Designing a minibinder against a Burkholderiales DUF3396 domain-containing protein

The target is a DUF3396 domain-containing protein from Burkholderiales: MDKLIVTRLLELVEPLVALSISHLTATTRQKLANDDLSVNVYPNDHGGFVYVGAPPYTVPAENDMATIFEAARLAGIVWLKFDSDAAIVDGLPIFEETDPL

The starting binder has 93 residues: GKIIRDDGKWVYIEDPTNEEAIEVSKEILEDLKEQYKKTGSERTKELIELVEALISLLSSGEITLTELFYVPDAPNGGPSLVFKFELASSSHQ

Here is the predicted structure of the unmutated complex.
């Protein structure tokens, strides 16, 4: 096996971070599931993929998503995966299922 | 494993067998080659080389794929590919 090939694979993969859906308010979770977010989403049964992209960056109208997008942009992340089984990230707000905006 | 296709807009696979991973990767490769014929994009060419390497490593059994997400036409233009893999020797753990 050529370790150079493995290294090239790692360098070419676009950055994605998986986040718990608990970092989104109940309202934003509904928008994600219904493809009603202010940004591009690819929904699935357990959350969905959200494109953060590259310049020019879109600022989400949803305040919780906007906070996550700012952090992702600073970290160089291109894709977010929201998933009910994904980890909680320290430092990001957490919302219970019944929490309002 | 789980394979989702949404009418040419994106493909997602989760925990596929190597045969499933190779099949999906070959579909992605053909789409990328078709896009490259139309655009000549250097990024698309890099993705073709990446997917060819991926297929080779899957076929030899050197890696297993745990997740793959492909969007042929991402919002800021062009194809976008994300995947996660494990080295075969790590599967003993």
């Amino acid at each position: 096996m050529d370790k150079l090939i493995v290294t090239r694979l790692l360098e070419l993969v676009e950055p994605l971070v998986a986040l718990s859906i608990s970092h989104l308010t109940a309202t934003t979770r509904q928008k994600l599931a219904n493809d009603d977010l202010s940004v591009n989403v690819y929904p699935n049964d357990h959350g969905g993929f959200v494109y953060v992209g590259a310049p020019p960056y879109t600022v989400p109208a949803e305040n919780d998503m906007a906070t996550i997008f700012e952090a992702a942009r600073l970290a160089g992340i291109v894709w977010l995966k929201f998933d009910s089984d994904a980890a909680i990230v320290d430092g990001l707000p957490i919302f219970e299922e019944t929490d309002p905006l | 494993g789980k394979i989702i296709r949404d009418d040419g807009k994106w493909v997602y696979i989760e925990d596929p067998t190597n045969e499933e991973a190779i099949e999906v990767s070959k579909e992605i490769l053909e789409d990328l080659k078709e896009q490259y014929k139309k655009t000549g994009s250097e990024r698309t060419k890099e993705l073709i080389e990446l997917v060819e390497a991926l297929i080779s490593l899957l076929s030899s059994g050197e890696i297993t794929l745990t997740e793959l997400f492909y969007v042929p036409d991402a919002p800021n233009g062009g194809p976008s590919l994300v995947f996660k893999f494990e080295l075969a020797s790590s599967s003993h753990q």

All structures here are computed, so every effect on binding is a prediction rather than a measurement.

Suppose I introduce E67I+V71I+G78T+F85L into the starting binder. What happens to binding?

Prediction: Binding drops sharply. In the starting binder, Glu67 forms a salt bridge with target Lys81, Val71 rests on target Tyr42 and Trp79, and Phe85 covers target Val6, Leu9 and Leu10. Loop residue Gly78 has no lasting contact. The variant cannot be placed reliably on the target, and with several sites disturbed, no single mutation takes the blame.

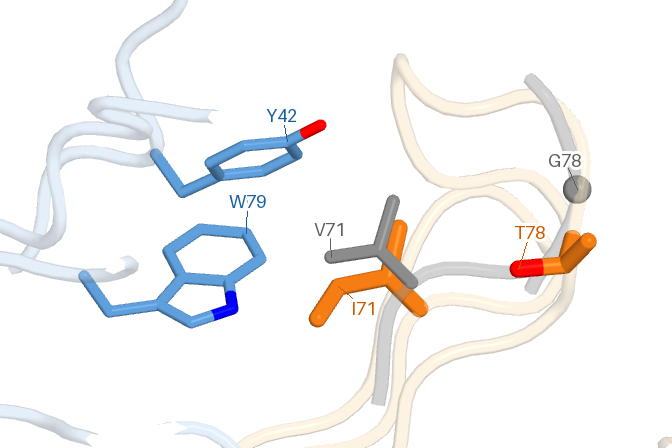
V71I and G78T near target Tyr42 and Trp79, with old side chains gray, new ones orange and target residues blue. Here and below, any dashes link polar atoms that lie close in one sampled model; the text goes by what most predictions agree on, which may be fewer bonds.

Should I expect I13A to leave binding intact, or change it?

Prediction: Change it, for the better. Neither side chain at this strand 2 position keeps contact with the target, so the effect is probably indirect. Binder Trp10 gains packing against target Asn44 and Phe49, and binder Tyr12 against target Lys81, while binder Glu67 loses its salt bridge. I13A is carried forward.

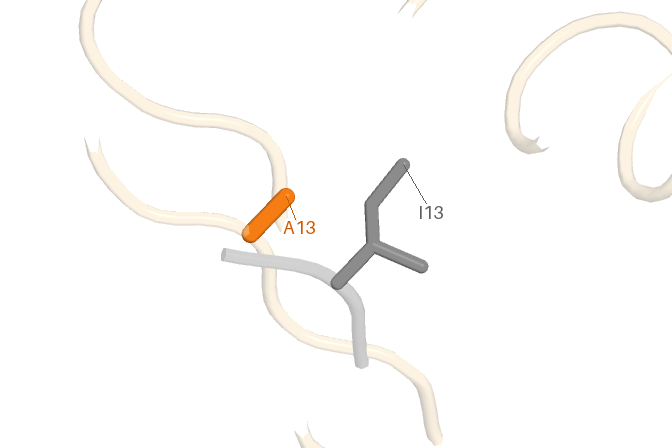
I13A, with no target residue near enough to draw.

How would K2R+E46L change the binder's engagement with the target?

Prediction: It greatly weakens engagement relative to the best design so far. Binder Lys2 only grazes target His46, and binder Glu46, in helix 2, only grazes target Leu12. Such faint contacts do not explain why the variant has no convincing bound structure.

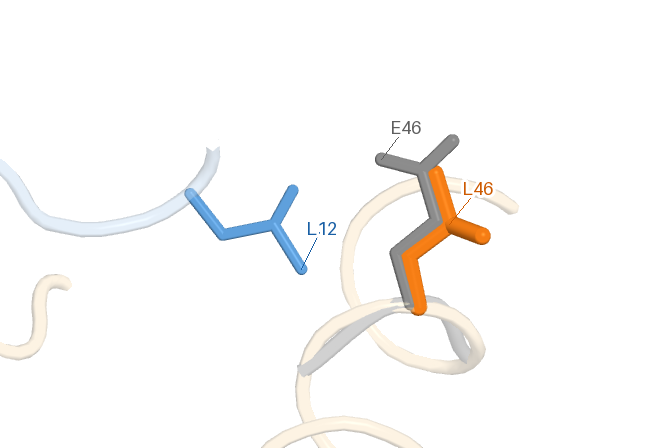
E46L beside target Leu12, overlaid on the earlier design's pose.

Is the F69L variant affinity-enhancing, affinity-reducing or neutral?

Prediction: Affinity-reducing. Binder Phe69, in strand 3, lies against target Leu16, Phe49 and Trp79. Leucine keeps the aromatic partners but no longer reaches Leu16, suggesting that this hydrophobic patch suits the larger ring. Binder Trp10 also loses packing and Tyr12 its hydrogen bond to target Lys81, and regained salt bridges do not compensate.

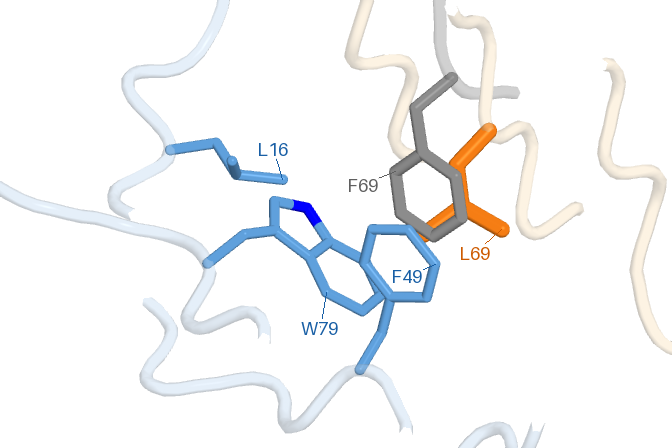
F69L among target Leu16, Phe49 and Trp79.

If I introduce Y12V+S80A, what happens to binding?

Prediction: Binding falls steeply, and no dependable complex emerges. Binder Tyr12 lies against target Phe49 and Lys81 and hydrogen-bonds to the latter. Binder Ser80, in strand 4, hydrogen-bonds to target Glu14 and Trp79. The mutations remove a ring and both hydroxyls, and any of these losses could matter.

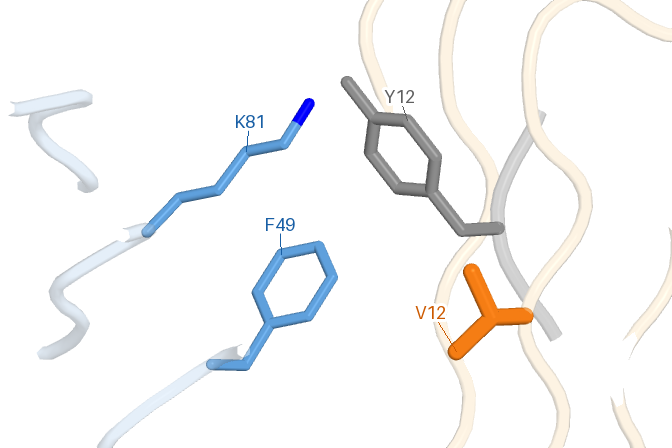
Y12V beside target Phe49 and Lys81.

Should I expect K33R+E49L+F83L+L87P to change binding?

Prediction: Yes, for the better. In strand 4, binder Leu83 meets target Val13 just as phenylalanine does, so a smaller hydrophobic side chain seems sufficient. The other three positions have no persistent target contact before or after, leaving the gain unexplained. All four mutations are kept.

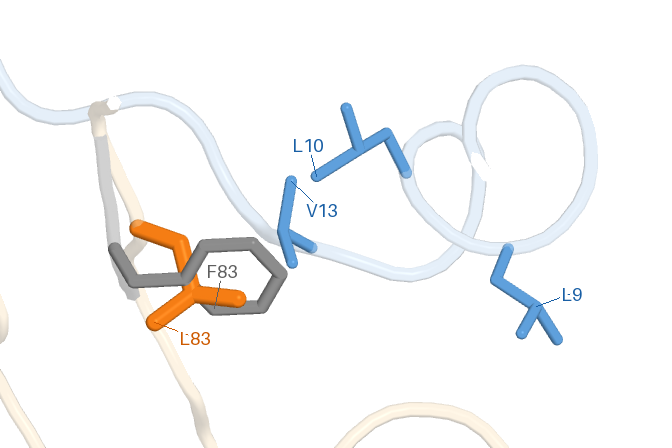
F83L near target Leu9, Leu10 and Val13.

How would F69I+V71I+P75V+K84I change engagement?

Prediction: It weakens engagement severely, leaving the binder's position uncertain. Binder Phe69, Val71 and loop residue Pro75 all touch target Trp79, and between them cover target Tyr42, Phe49 and Tyr51. Binder Lys84 merely brushes target Leu16. The replacements are all hydrophobic, so the trouble may be their shape, or the loss of proline's rigidity.

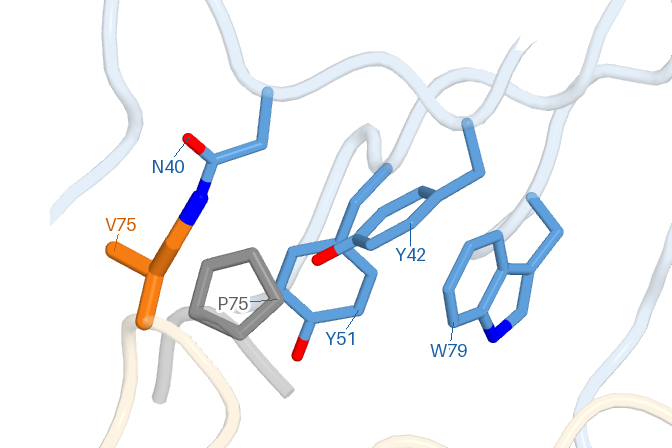
P75V near target Asn40, Tyr42, Tyr51 and Trp79.

Would you class E46Y+L50W+F85V as affinity-enhancing, affinity-reducing or neutral?

Prediction: Strongly affinity-reducing. In the best design so far, these positions face a target helix: binder Glu46 meets its Leu12, Leu50 its Leu9, and Phe85 its Val6 and Leu10. The new rings may crowd that helix while valine falls short of it, but there is no trustworthy structure to check.

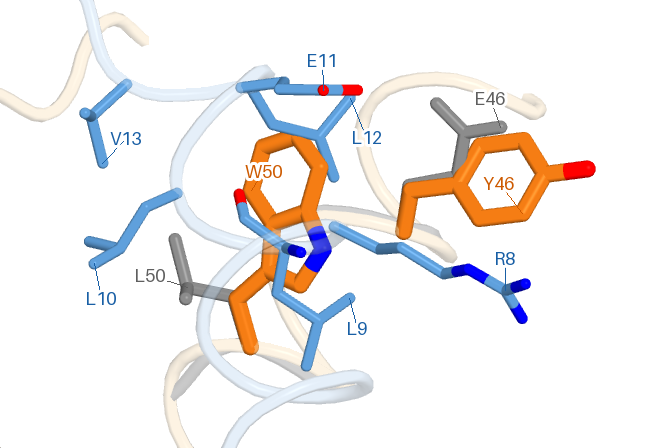
L50W and E46Y overlaid on the earlier design's pose, along target Arg8 through Val13.

Suppose I make E46V+N76Y+S80A. What happens to binding?

Prediction: Binding decreases greatly, with no clear docked arrangement. Alanine again removes the hydroxyl of binder Ser80 beside target Glu14 and Trp79. That is suggestive, but the variant also replaces binder Glu46, against target Leu12, and loop residue Asn76, which skims target Glu14 and Tyr51.

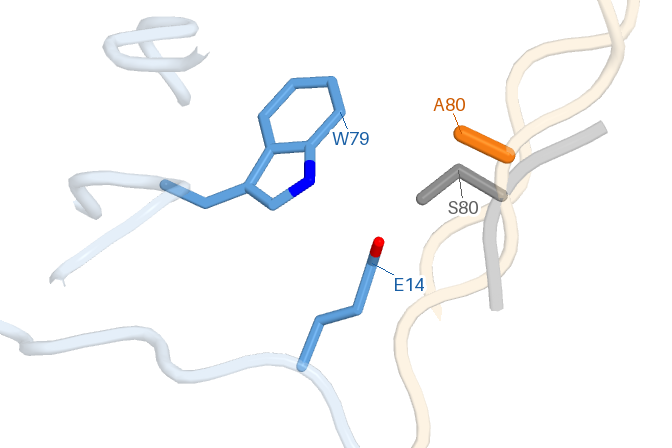
S80A beside target Glu14 and Trp79.

Will L50G+I63W+S80N+V82Y leave binding intact, or change it?

Prediction: Change it, for the worse. Binder Trp63 newly reaches target Asp2 and Val6, and Tyr82 adds target Val13 to its contact with Leu16. However, binder Gly50 gives up most of the packing on target Leu9, and Asn80 hydrogen-bonds to target Trp79 but not Glu14. Binder Trp10 and Tyr12 lose contacts too. The losses apparently outweigh the additions.

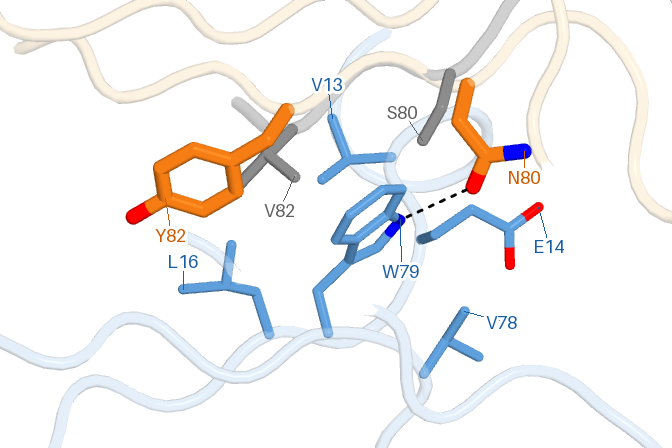
S80N and V82Y near target Val13, Glu14, Leu16 and Trp79.

How would K2R+V51F change engagement?

Prediction: It strengthens engagement. Binder Arg2, in strand 1, hydrogen-bonds to target His46, where lysine has no stable contact. Position 51 in helix 2 stays off the interface, while binder Leu81 gains packing against target Val13. Either mutation could be responsible, and both are kept. Since K2R is tolerated here, E46L is the likelier culprit in their earlier pairing.

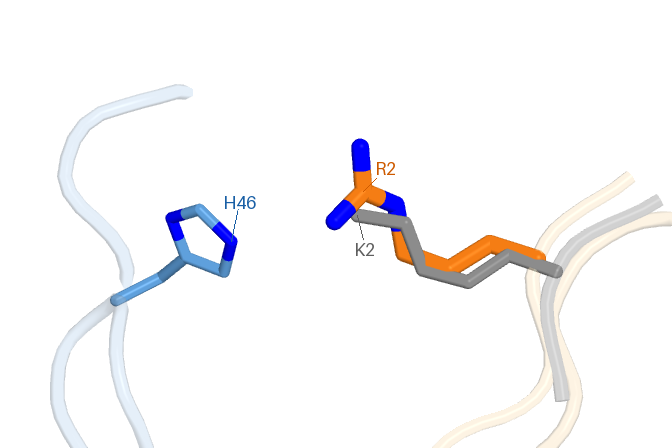
K2R beside target His46.

Is E14Y+R43M+L50Y affinity-enhancing, affinity-reducing or neutral?

Prediction: Heavily affinity-reducing, with no reliable complex. Binder Arg43 hydrogen-bonds to the backbone of target Leu12, a role methionine's side chain cannot fill. Tyrosine may also be too bulky where binder Leu50 meets target Leu9. Binder Glu14 only brushes target Lys81, though its mutation cannot be cleared.

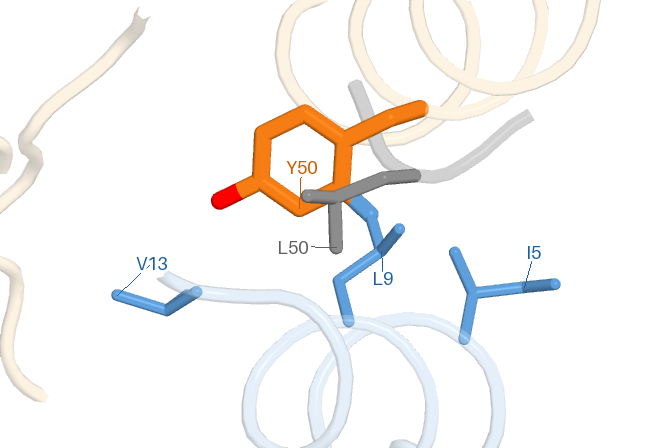
L50Y near target Ile5, Leu9 and Val13.

If I introduce E30A, what happens to binding?

Prediction: Binding stays about the same. Neither glutamate nor alanine at this helix 1 position engages the target, which probably explains why the charge matters little. The mutation is not kept.

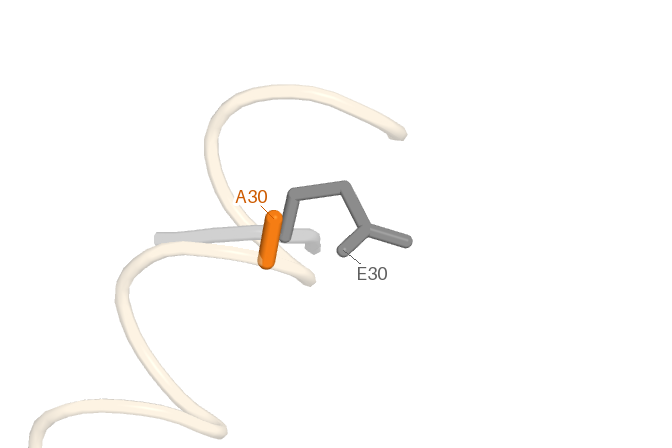
E30A, with no target residue close enough to show.

Should I expect I4L+S80V+V82I to leave binding intact?

Prediction: No, it becomes much worse, and the binder finds no definite placement. Binder Ile4 rests on target Asn44, and Val82 on target Leu16 and Trp79. Their mutations are conservative, whereas S80V puts a nonpolar branch at a hydrogen-bonding site. That makes it the main suspect, although it is not tested alone.

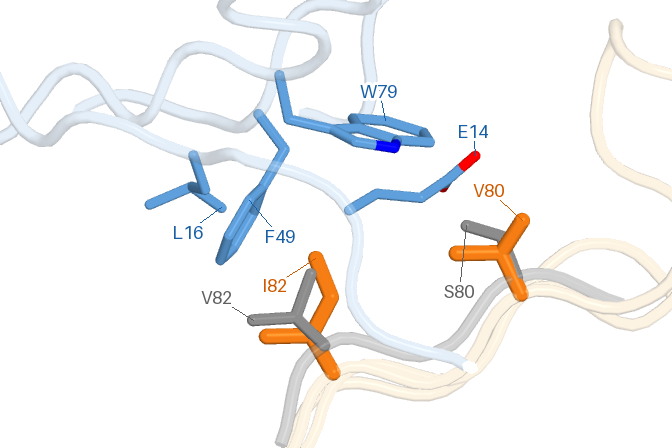
V82I and S80V near target Glu14, Leu16, Phe49 and Trp79.

How would R2N+W10M+A53I change engagement?

Prediction: It strengthens engagement. In strand 2, flexible Met10 keeps tryptophan's contacts with target Tyr42 and Phe49, though not Asn44, and binder Lys9 now also leans on that tyrosine. Binder Ile53 only skims target Val6 and Leu9. Meanwhile, binder Asn2 lacks the bond to target His46, and Phe85 leaves target Val6. This mixed exchange does not clearly explain the gain. All three mutations are carried forward.

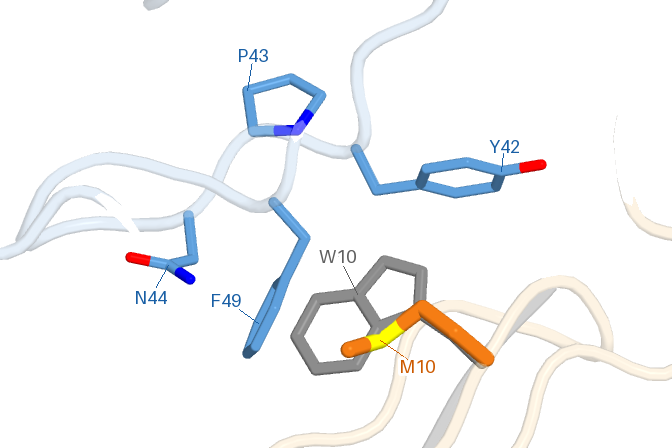
W10M near target Tyr42, Pro43, Asn44 and Phe49.

How would you classify Y12R: affinity-enhancing, affinity-reducing or neutral?

Prediction: Strongly affinity-reducing, with no credible bound structure. The ring of binder Tyr12 lies against target Phe49 and Lys81. Arginine removes that ring and brings a positive charge near the lysine, so lost packing and repulsion are both plausible causes.

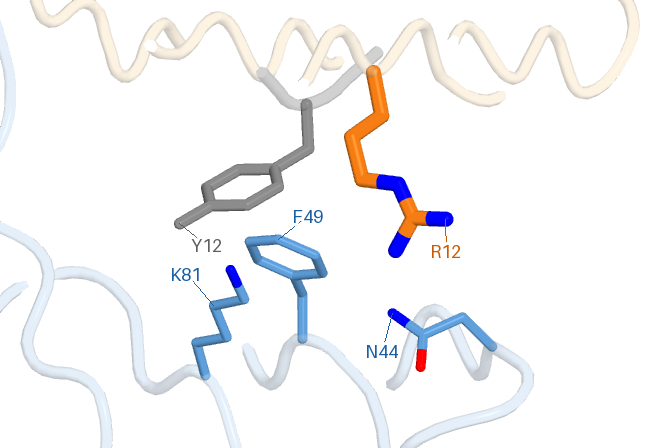
Y12R near target Asn44, Phe49 and Lys81.

The best design overall carries K2N+W10M+I13A+K33R+E49L+V51F+A53I+F83L+L87P and is predicted to bind far better than the start, with a confidently modelled interface: GNIIRDDGKMVYAEDPTNEEAIEVSKEILEDLREQYKKTGSERTKELILLFEILISLLSSGEITLTELFYVPDAPNGGPSLVLKFEPASSSHQ

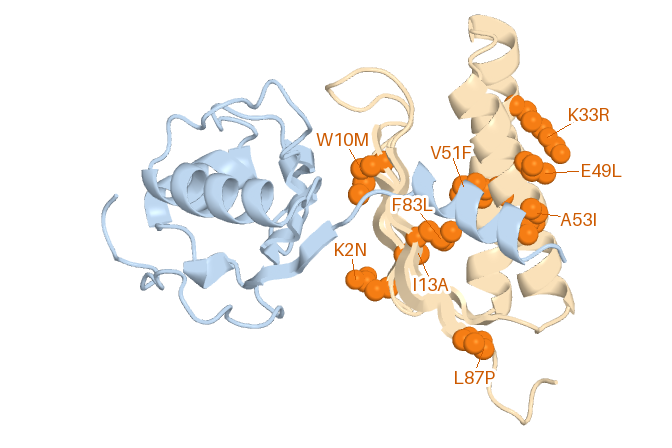
The final complex, with the target pale blue, the binder pale orange and side chains that differ from the start as orange spheres.

The predictions favor a binder that covers two largely hydrophobic surfaces. On the target's sheet, they favor aromatic rings at binder positions 12 and 69: Tyr12 against target Phe49 and Lys81, and Phe69 against target Leu16, Phe49 and Trp79. Single mutations support both. Binder Met10, Val71, Pro75, Asn76 and Val82 extend this cover across target Tyr42, Tyr51 and Leu16. On and just after the target's helix, binder Leu47, Leu49, Leu50, Leu83 and Phe85 supply nonpolar partners for target Leu9, Leu10, Leu12 and Val13.

The favored polar contacts are a small serine at binder position 80, bonding to target Glu14 and Trp79, a backbone bond from binder Leu81 to that same glutamate, and binder Arg43 reaching the backbone of target Leu12. The predictions argue against arginine at binder position 12 and a smaller side chain at 69. Less certainly, because these mutations come in groups, they argue against replacing binder Ser80 or Glu46, or trading Leu50 for glycine or a bulky ring.